Student: The target is the molybdopterin synthase sulfur carrier subunit from Gammaproteobacteria.

Its sequence: MNSDNASEDNASINILYFASLAESLGCECESFNLACEKVSVADLKQQLAARGEQWQRLINAPSTRCAVNQSLAEDEQVLASNDEVAFFPPVTGG

The starting minibinder: SNKREAEIEKQIEEDAQFLNESLSDDDKIEIARYFFKIYAKKGKKAVKRFMEVIEELAEKYGRFSKRFLKAARKDKKEALEEVAKQ

The predicted pose of the binder on its target:
């Protein structure tokens, strides 16, 4: 039983990984804890990219788009608790 | 409501342009299915308009395969049926 009264700011988001991105990362979805007050889409990408080389390559690719609450989002958008963030695979080239 | 309709139209164009990128057919199909579920929540006009923009891009650029278009048309039909249940 881990009711932790020391931390009441347990903001979290739900991340979805779509299509070939999910296959490549080995993950279709996860709950993600927002550790800071102002976590942007760009900040989230950096935190996910820190997990390893494959995450860095796929999540931080310039063409990797995401939607926040079902609307395509810019890197500057600040995330809030209970947001749904969907990542789509990067464009494979011209 | 004119502002909301303009915002929905802008979102439709952005989503359809994203599908027009160099993505695999399987990726496009899965992502388009997600978009059709979004537009089903916004109503019949949004679902129809989304497919209309996809068809316009298909004619203009030729980047959508027959397989993708067939799947998208099926998803449109299912989305319209979902709207009718509301």
């Amino acid at each position: 039983m881990n009711s932790d009264n020391a931390s009441e700011d347990n903001a979290s988001i739900n991340i979805l990984y779509f299509a070939s991105l999910a296959e490549s990362l080995g993950c279709e979805c996860e709950s993600f804890n927002l550790a800071c007050e102002k976590v942007s889409v760009a900040d989230l990408k950096q935190q996910l990219a820190a997990r390893g080389e494959q995450w860095q390559r796929l999540i931080n690719a310039p063409s990797t788009r995401c939607a926040v609450n079902q609307s395509l989002a810019e890197d500057e958008q600040v995330l809030a608790s209970n947001d749904e963030v969907a990542f789509f695979p990067p464009v494979t080239g011209g | 409501s004119n502002k909301r309709e303009a915002e929905i139209e802008k979102q439709i164009e952005e989503d359809a342009q994203f599908l027009n990128e160099s993505l695999s057919d399987d990726d496009k199909i899965e992502i388009a299915r997600y978009f059709f579920k979004i537009y089903a929540k916004k109503g019949k006009k949004a679902v129809k308009r989304f497919m209309e923009v996809i068809e316009e891009l298909a004619e203009k650029y030729g980047r959508f395969s027959k397989r993708f278009l067939k799947a998208a048309r099926k998803d449109k039909k299912e989305a319209l049926e979902e709207v009718a249940k509301q």

Tutor: Every structure and outcome here comes from computational prediction rather than measurement.

Student: The first candidate is I38T. Binder I38, in helix 2, rests against target Q70. What do you predict for target engagement?

Tutor: Probably weaker engagement, so the starting design remains the running best. The candidate cannot be placed reliably on the target. Threonine is smaller and more polar, and its hydroxyl may suit this contact poorly.

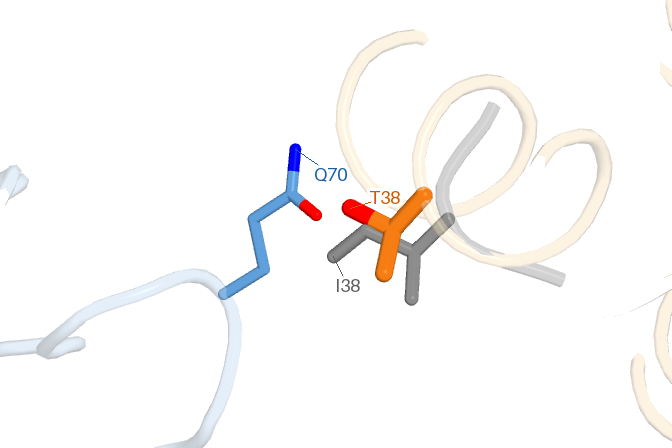
I38T beside target Q70, with the old side chain gray, the new one orange and target residues blue. The close-ups each come from a single predicted structure, whose polar contacts are dashed; the text counts only contacts that most of the models share.

Student: Binder L23 sits in a loop and touches target V91. Can you tell me whether L23Y damages the interface?

Tutor: No, it likely benefits binding greatly, and it becomes the running best. Y23 keeps the V91 contact, lies against target P89 and hydrogen-bonds to its backbone. Binder F18 also gains target L72. Aromatic rings pack well on proline, which may explain the gain.

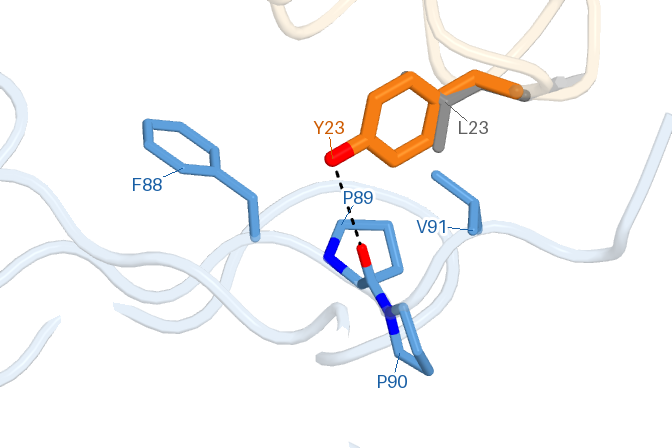
L23Y with target F88, P89, P90 and V91.

Student: Following I38Y, again at the contact with target Q70, how does the binder compare with the running best?

Tutor: It is predicted to bind far worse, so I38 stays. No trustworthy bound arrangement emerges, but a large ring plausibly crowds this spot.

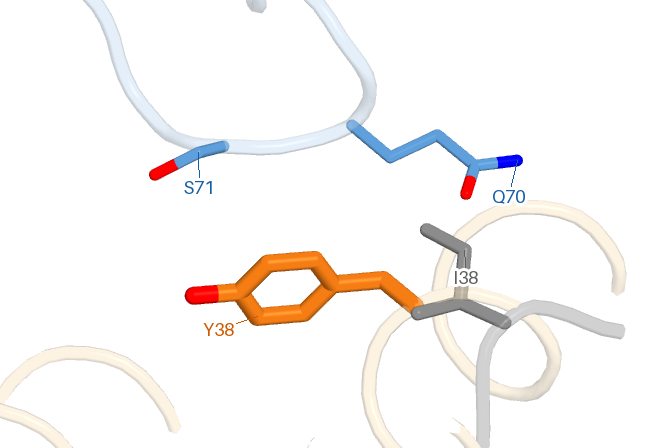
I38Y with target Q70 and S71.

Student: Consider F18K. Binder F18, in helix 1, lies against target R65, L72 and F88. Does the substitution raise, lower or preserve binding?

Tutor: It lowers predicted binding sharply, and the binder's placement becomes uncertain. Lysine probably gives up hydrophobic packing while bringing a positive charge close to R65.

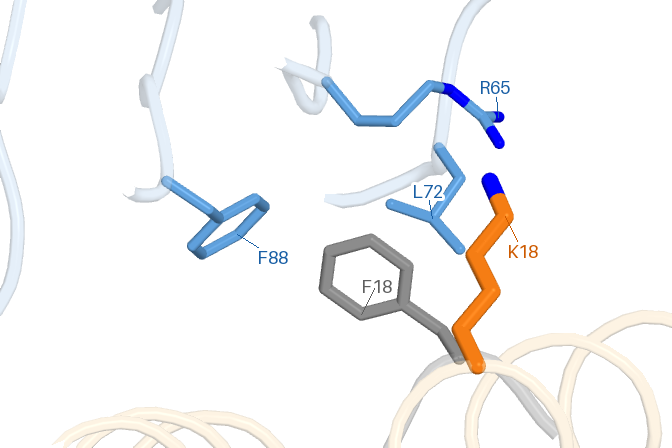
F18K overlaid on the earlier design's pose, with target R65, L72 and F88.

Student: F18D/K41L changes that same phenylalanine and a helix 2 lysine that grazes target Q70. What should happen to engagement?

Tutor: Probably much weaker engagement, with no dependable model of the complex. Aspartate seems too short and polar to cover target L72 and F88, though I cannot separate its effect from that of K41L.

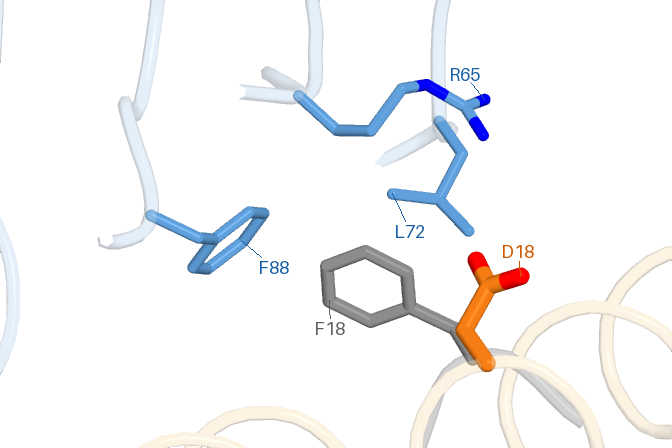
F18D overlaid on the earlier design's pose, with target R65, L72 and F88.

Student: Binder Q11, in helix 1, hydrogen-bonds to the backbone of target Q70. Would Q11Y harm the interface?

Tutor: Yes, binding likely suffers badly. The new contacts are uncertain, but a rigid tyrosine probably cannot reproduce the bond made by glutamine's flexible amide.

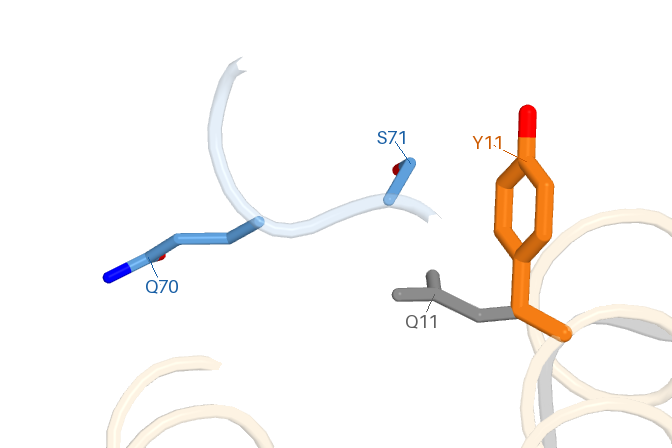
Q11Y overlaid on the earlier design's pose, with target Q70 and S71.

Student: Binder D15, also in helix 1, only brushes target L72. After D15I, how does binding compare with the running best?

Tutor: It is predicted to be far worse. Yet I15 packs against L72, binder Y34 gains a hydrogen bond to target E84, and binder F35 meets target F88. These contacts do not explain the loss.

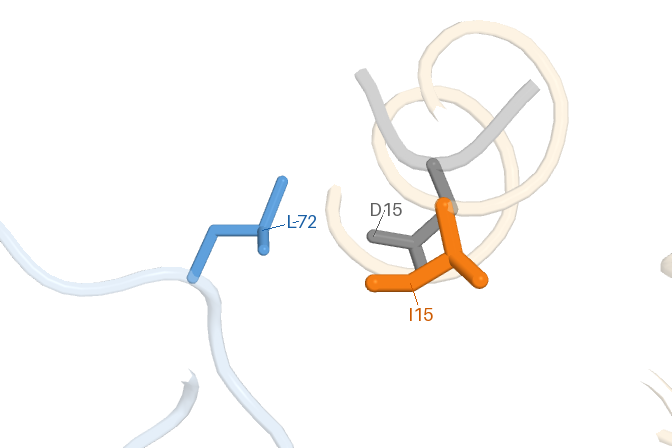
D15I with target L72.

Student: Consider D27I/Y34N, both in helix 2. Binder D27 touches target A19 and P89 and hydrogen-bonds to the backbone and side chain of target S20. Binder Y34 rests on target F18 and F88. Does binding rise, fall or hold?

Tutor: It falls steeply in the prediction, leaving no reliable placement. Isoleucine's side chain cannot hydrogen-bond, and asparagine lacks tyrosine's broad ring. Either loss, or both, could be responsible.

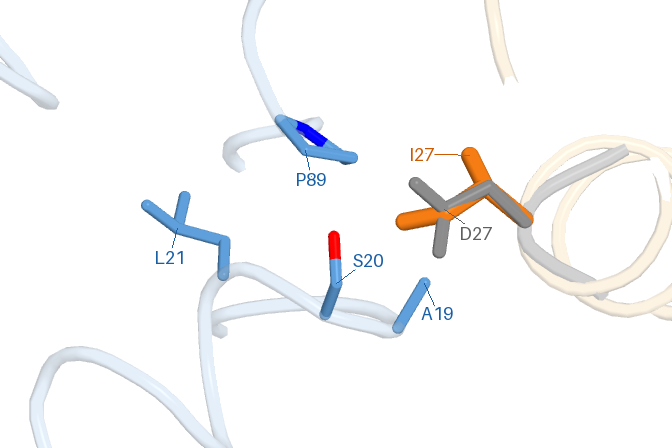
D27I overlaid on the earlier design's pose, with target A19, S20, L21 and P89.

Student: D27E/I38L alters the binder's contacts with target S20 and Q70, respectively. What consequence do you predict?

Tutor: Probably much weaker engagement, and the bound geometry is unresolved. Glutamate keeps the charge but may overshoot S20, while leucine branches differently from isoleucine. Neither can be blamed alone.

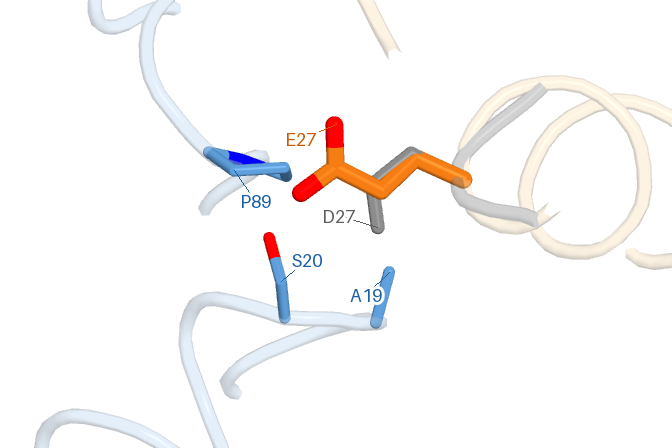
D27E overlaid on the earlier design's pose, with target A19, S20 and P89.

Student: In the running best, loop residue S22 touches target G93 and hydrogen-bonds through its backbone to target T92. Does S22M damage the interface?

Tutor: Yes, binding likely suffers greatly. M22 merely skims target P89 and V91. Binder Q11 and Y23 lose their hydrogen bonds to the target backbone, and binder F18 loses target L72. The longer side chain may displace the loop and shift the binder.

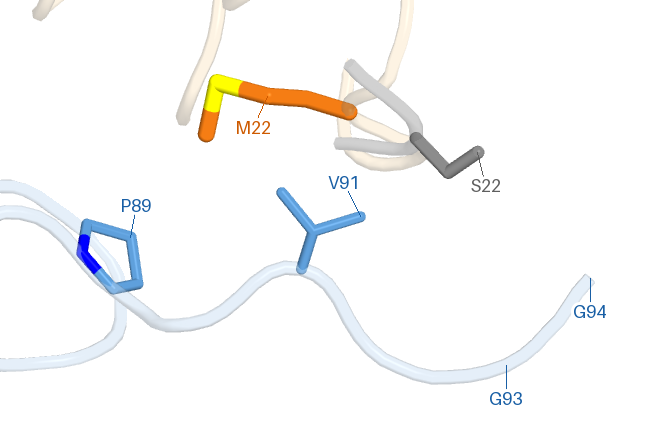
S22M with target P89, V91, G93 and G94.

Student: Binder Y23 contacts target P89 and V91 and bonds to the P89 backbone. Following Y23I, how does the candidate compare?

Tutor: It is expected to bind far worse than the running best, so Y23 stays. I23 retains only V91, and binder F18 loses target L72. This resembles the original leucine, suggesting that these aliphatic side chains lack the reach to engage P89.

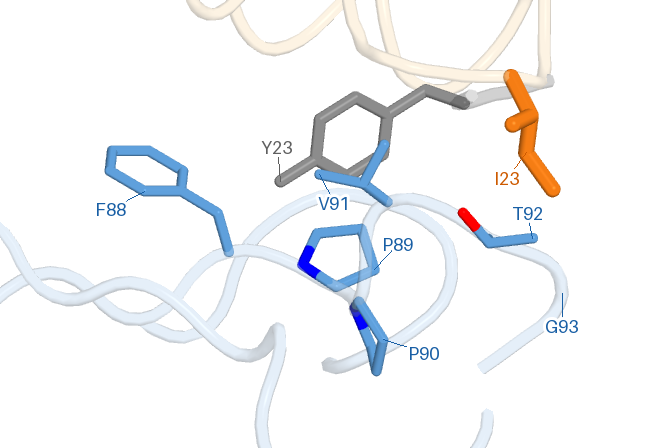
Y23I with target F88, P89, P90, V91, T92 and G93.

Student: Consider E14Y, at a helix 1 position that hardly reaches target L72. Does it raise, lower or preserve binding?

Tutor: It lowers predicted binding and is set aside. Y14 does settle against L72, so the contacts offer no clear reason.

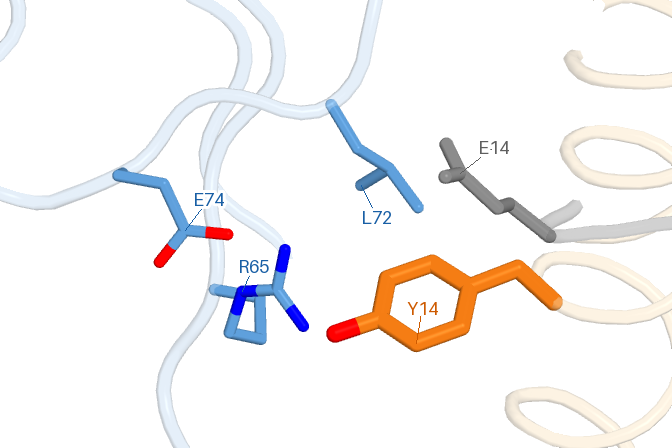
E14Y with target R65, L72 and E74.

Student: S22D replaces the loop serine beside target T92 and G93. What do you expect for engagement?

Tutor: Probably stronger engagement, and S22D joins L23Y in the running best. D22 still touches G93, and binder Y34 gains target A86. However, this model lacks the T92 bonds, the bond from binder Y23 to target P89, and the contact of binder E21 with target V91. A short polar residue may suit the loop, but the contacts do not account for the gain.

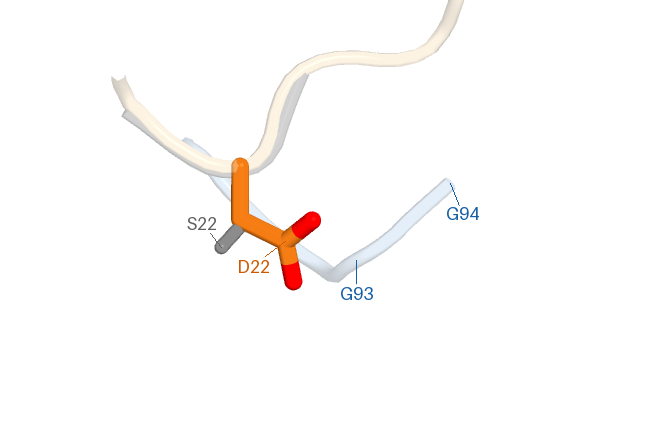
S22D with target G93 and G94.

Student: Binder Y23 now lies against target P89 and V91, and binder Y34 against target F18, A86 and F88. Can you say whether Y23L/Y34M hurts the interface?

Tutor: Yes, binding likely suffers severely, and no convincing complex emerges. Both tyrosines stay. Leucine has already fared worse at position 23, so it probably contributes, while the share due to Y34M is unknown.

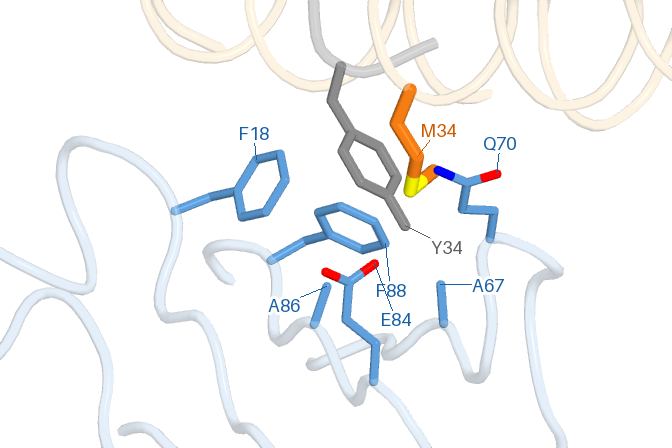
Y34M with target F18, A67, Q70, E84, A86 and F88.

Student: D27M replaces the aspartate that bonds to target S20 and touches A19 and P89. How does it compare with the running best?

Tutor: It is predicted to bind far worse, without a reliable placement. This time position 27 changes alone, which supports the idea that the short carboxylate and its hydrogen bonds matter.

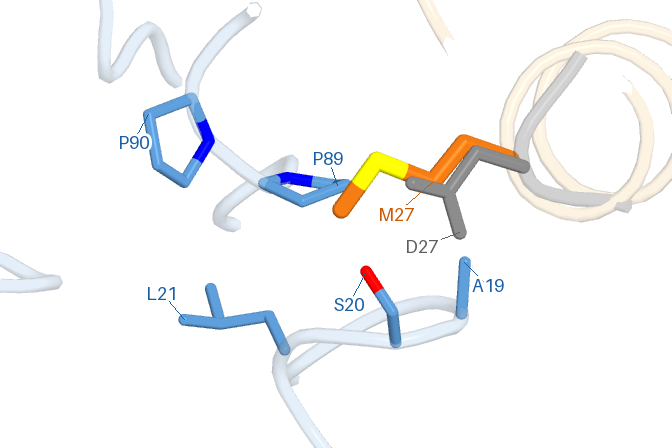
D27M overlaid on the earlier design's pose, with target A19, S20, L21, P89 and P90.

Student: Consider F18M/I38V. Binder F18 covers target R65, L72 and F88, and binder I38 meets target Q70. Does binding rise, fall or hold?

Tutor: Predicted binding rises, and both substitutions enter the running best. M18 and V38 keep those same partners, while binder Y23 loses its packing against target P89. Flexible methionine and compact valine may fit more comfortably while staying hydrophobic, but neither earns the credit alone.

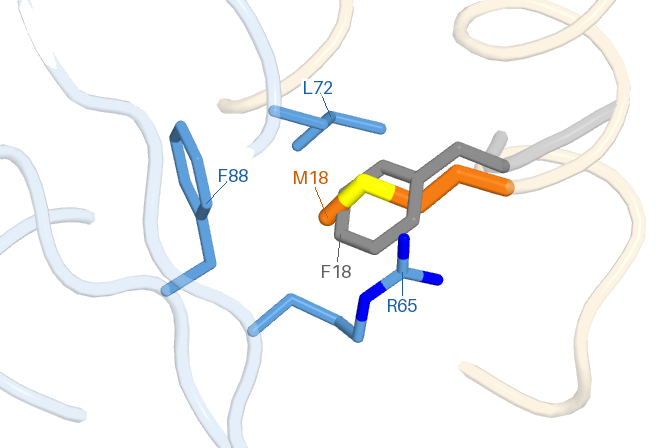
F18M with target R65, L72 and F88.

Student: Binder F35, in helix 2, makes only glancing contact with target L72. What is your prediction for F35Y?

Tutor: Probably much weaker engagement. Y35 reaches target F88 and binder Y23 regains target P89, but binder Y34 loses target Q70. The added hydroxyl might be costly to bury, though the contacts leave the cause unclear.

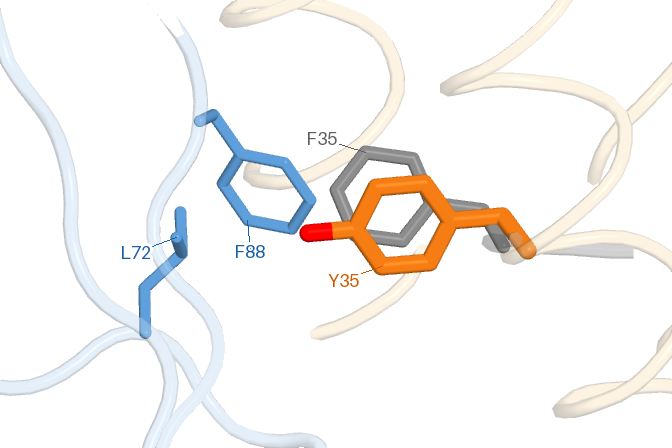
F35Y with target L72 and F88.

Student: Binder M18 sits against target R65, L72 and F88. Would M18E damage the interface?

Tutor: Yes, binding likely suffers heavily, so M18 stays. E18 keeps R65 and L72 and forms a salt bridge with R65, but loses F88. Binder Y23 and F35 pick up target P89 and F88, respectively. Apparently the charge pair cannot replace hydrophobic coverage, consistent with the lysine and aspartate candidates.

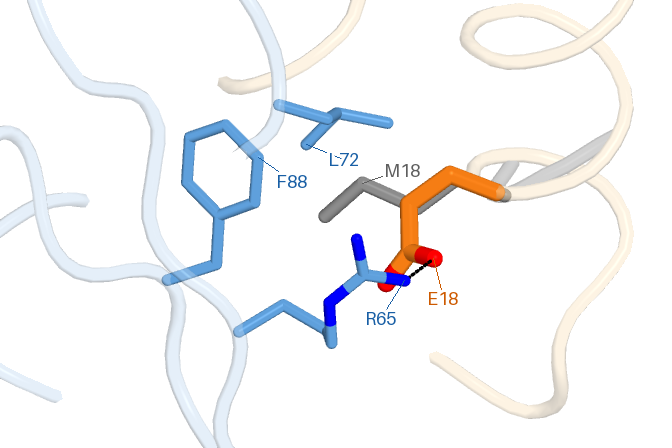
M18E with target R65, L72 and F88.

Student: Binder Y34 touches target F18, Q70, A86 and F88. Following Y34R, how does binding compare with the running best?

Tutor: It is computed to be far worse. R34 keeps target F18 and F88 and forms a salt bridge with target E84, while binder E21 pairs with target R65. The Q70 and A86 contacts disappear, suggesting that a ring fills this surface better than a charged chain.

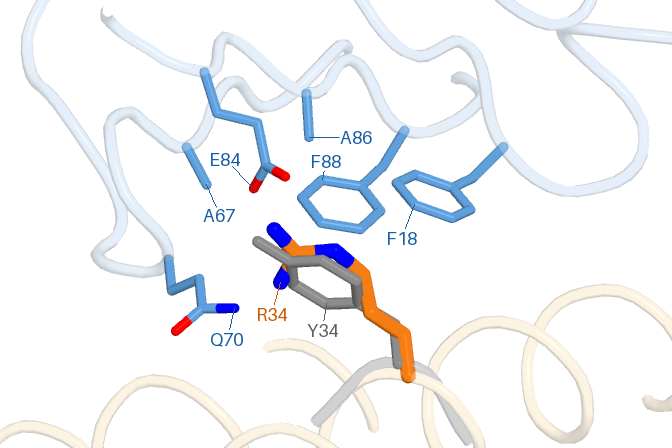
Y34R with target F18, A67, Q70, E84, A86 and F88.

Student: Which design is best overall?

Tutor: The one carrying F18M/S22D/L23Y/I38V. It is predicted to bind far better than the start, with a confidently modelled interface.

Its sequence: SNKREAEIEKQIEEDAQMLNEDYSDDDKIEIARYFFKVYAKKGKKAVKRFMEVIEELAEKYGRFSKRFLKAARKDKKEALEEVAKQ

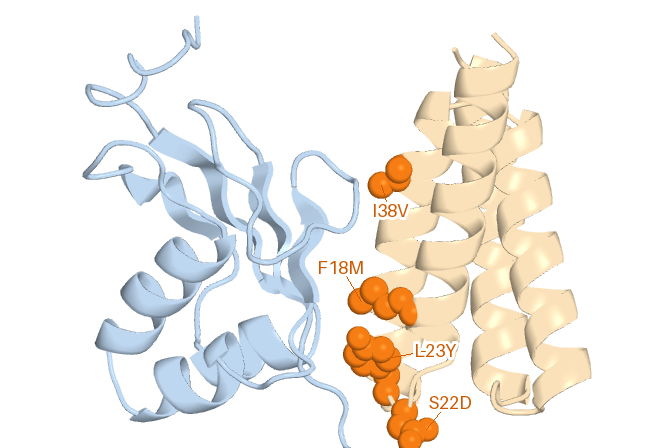
The whole final complex, with the target pale blue, the binder pale orange and side chains that differ from the start as orange spheres.

Student: What does this target want from a binder?

Tutor: The predictions favor uncharged packing over the target's strands around F88. That means a hydrophobic residue such as methionine at binder position 18, against target R65, L72 and F88, and tyrosine at 34, against target F18, Q70, A86 and F88. In the binder's loop, they favor tyrosine at 23 beside target V91 and a short polar residue at 22, preferably aspartate, beside target T92 and G93.

They also favor keeping binder Q11 and D27 for their hydrogen bonds to target Q70 and S20, and a compact nonpolar residue, valine or isoleucine, at 38. Binder E30 and I31 contact target A19 and F88, respectively, but no candidate tests them.

The predictions argue against charge at binder positions 18 and 34, even when it makes a salt bridge, against longer side chains at 22 and 27, and against bulk or polarity at 38. They also discourage E14Y, D15I and F35Y, each of which adds packing at a marginal contact yet weakens predicted binding.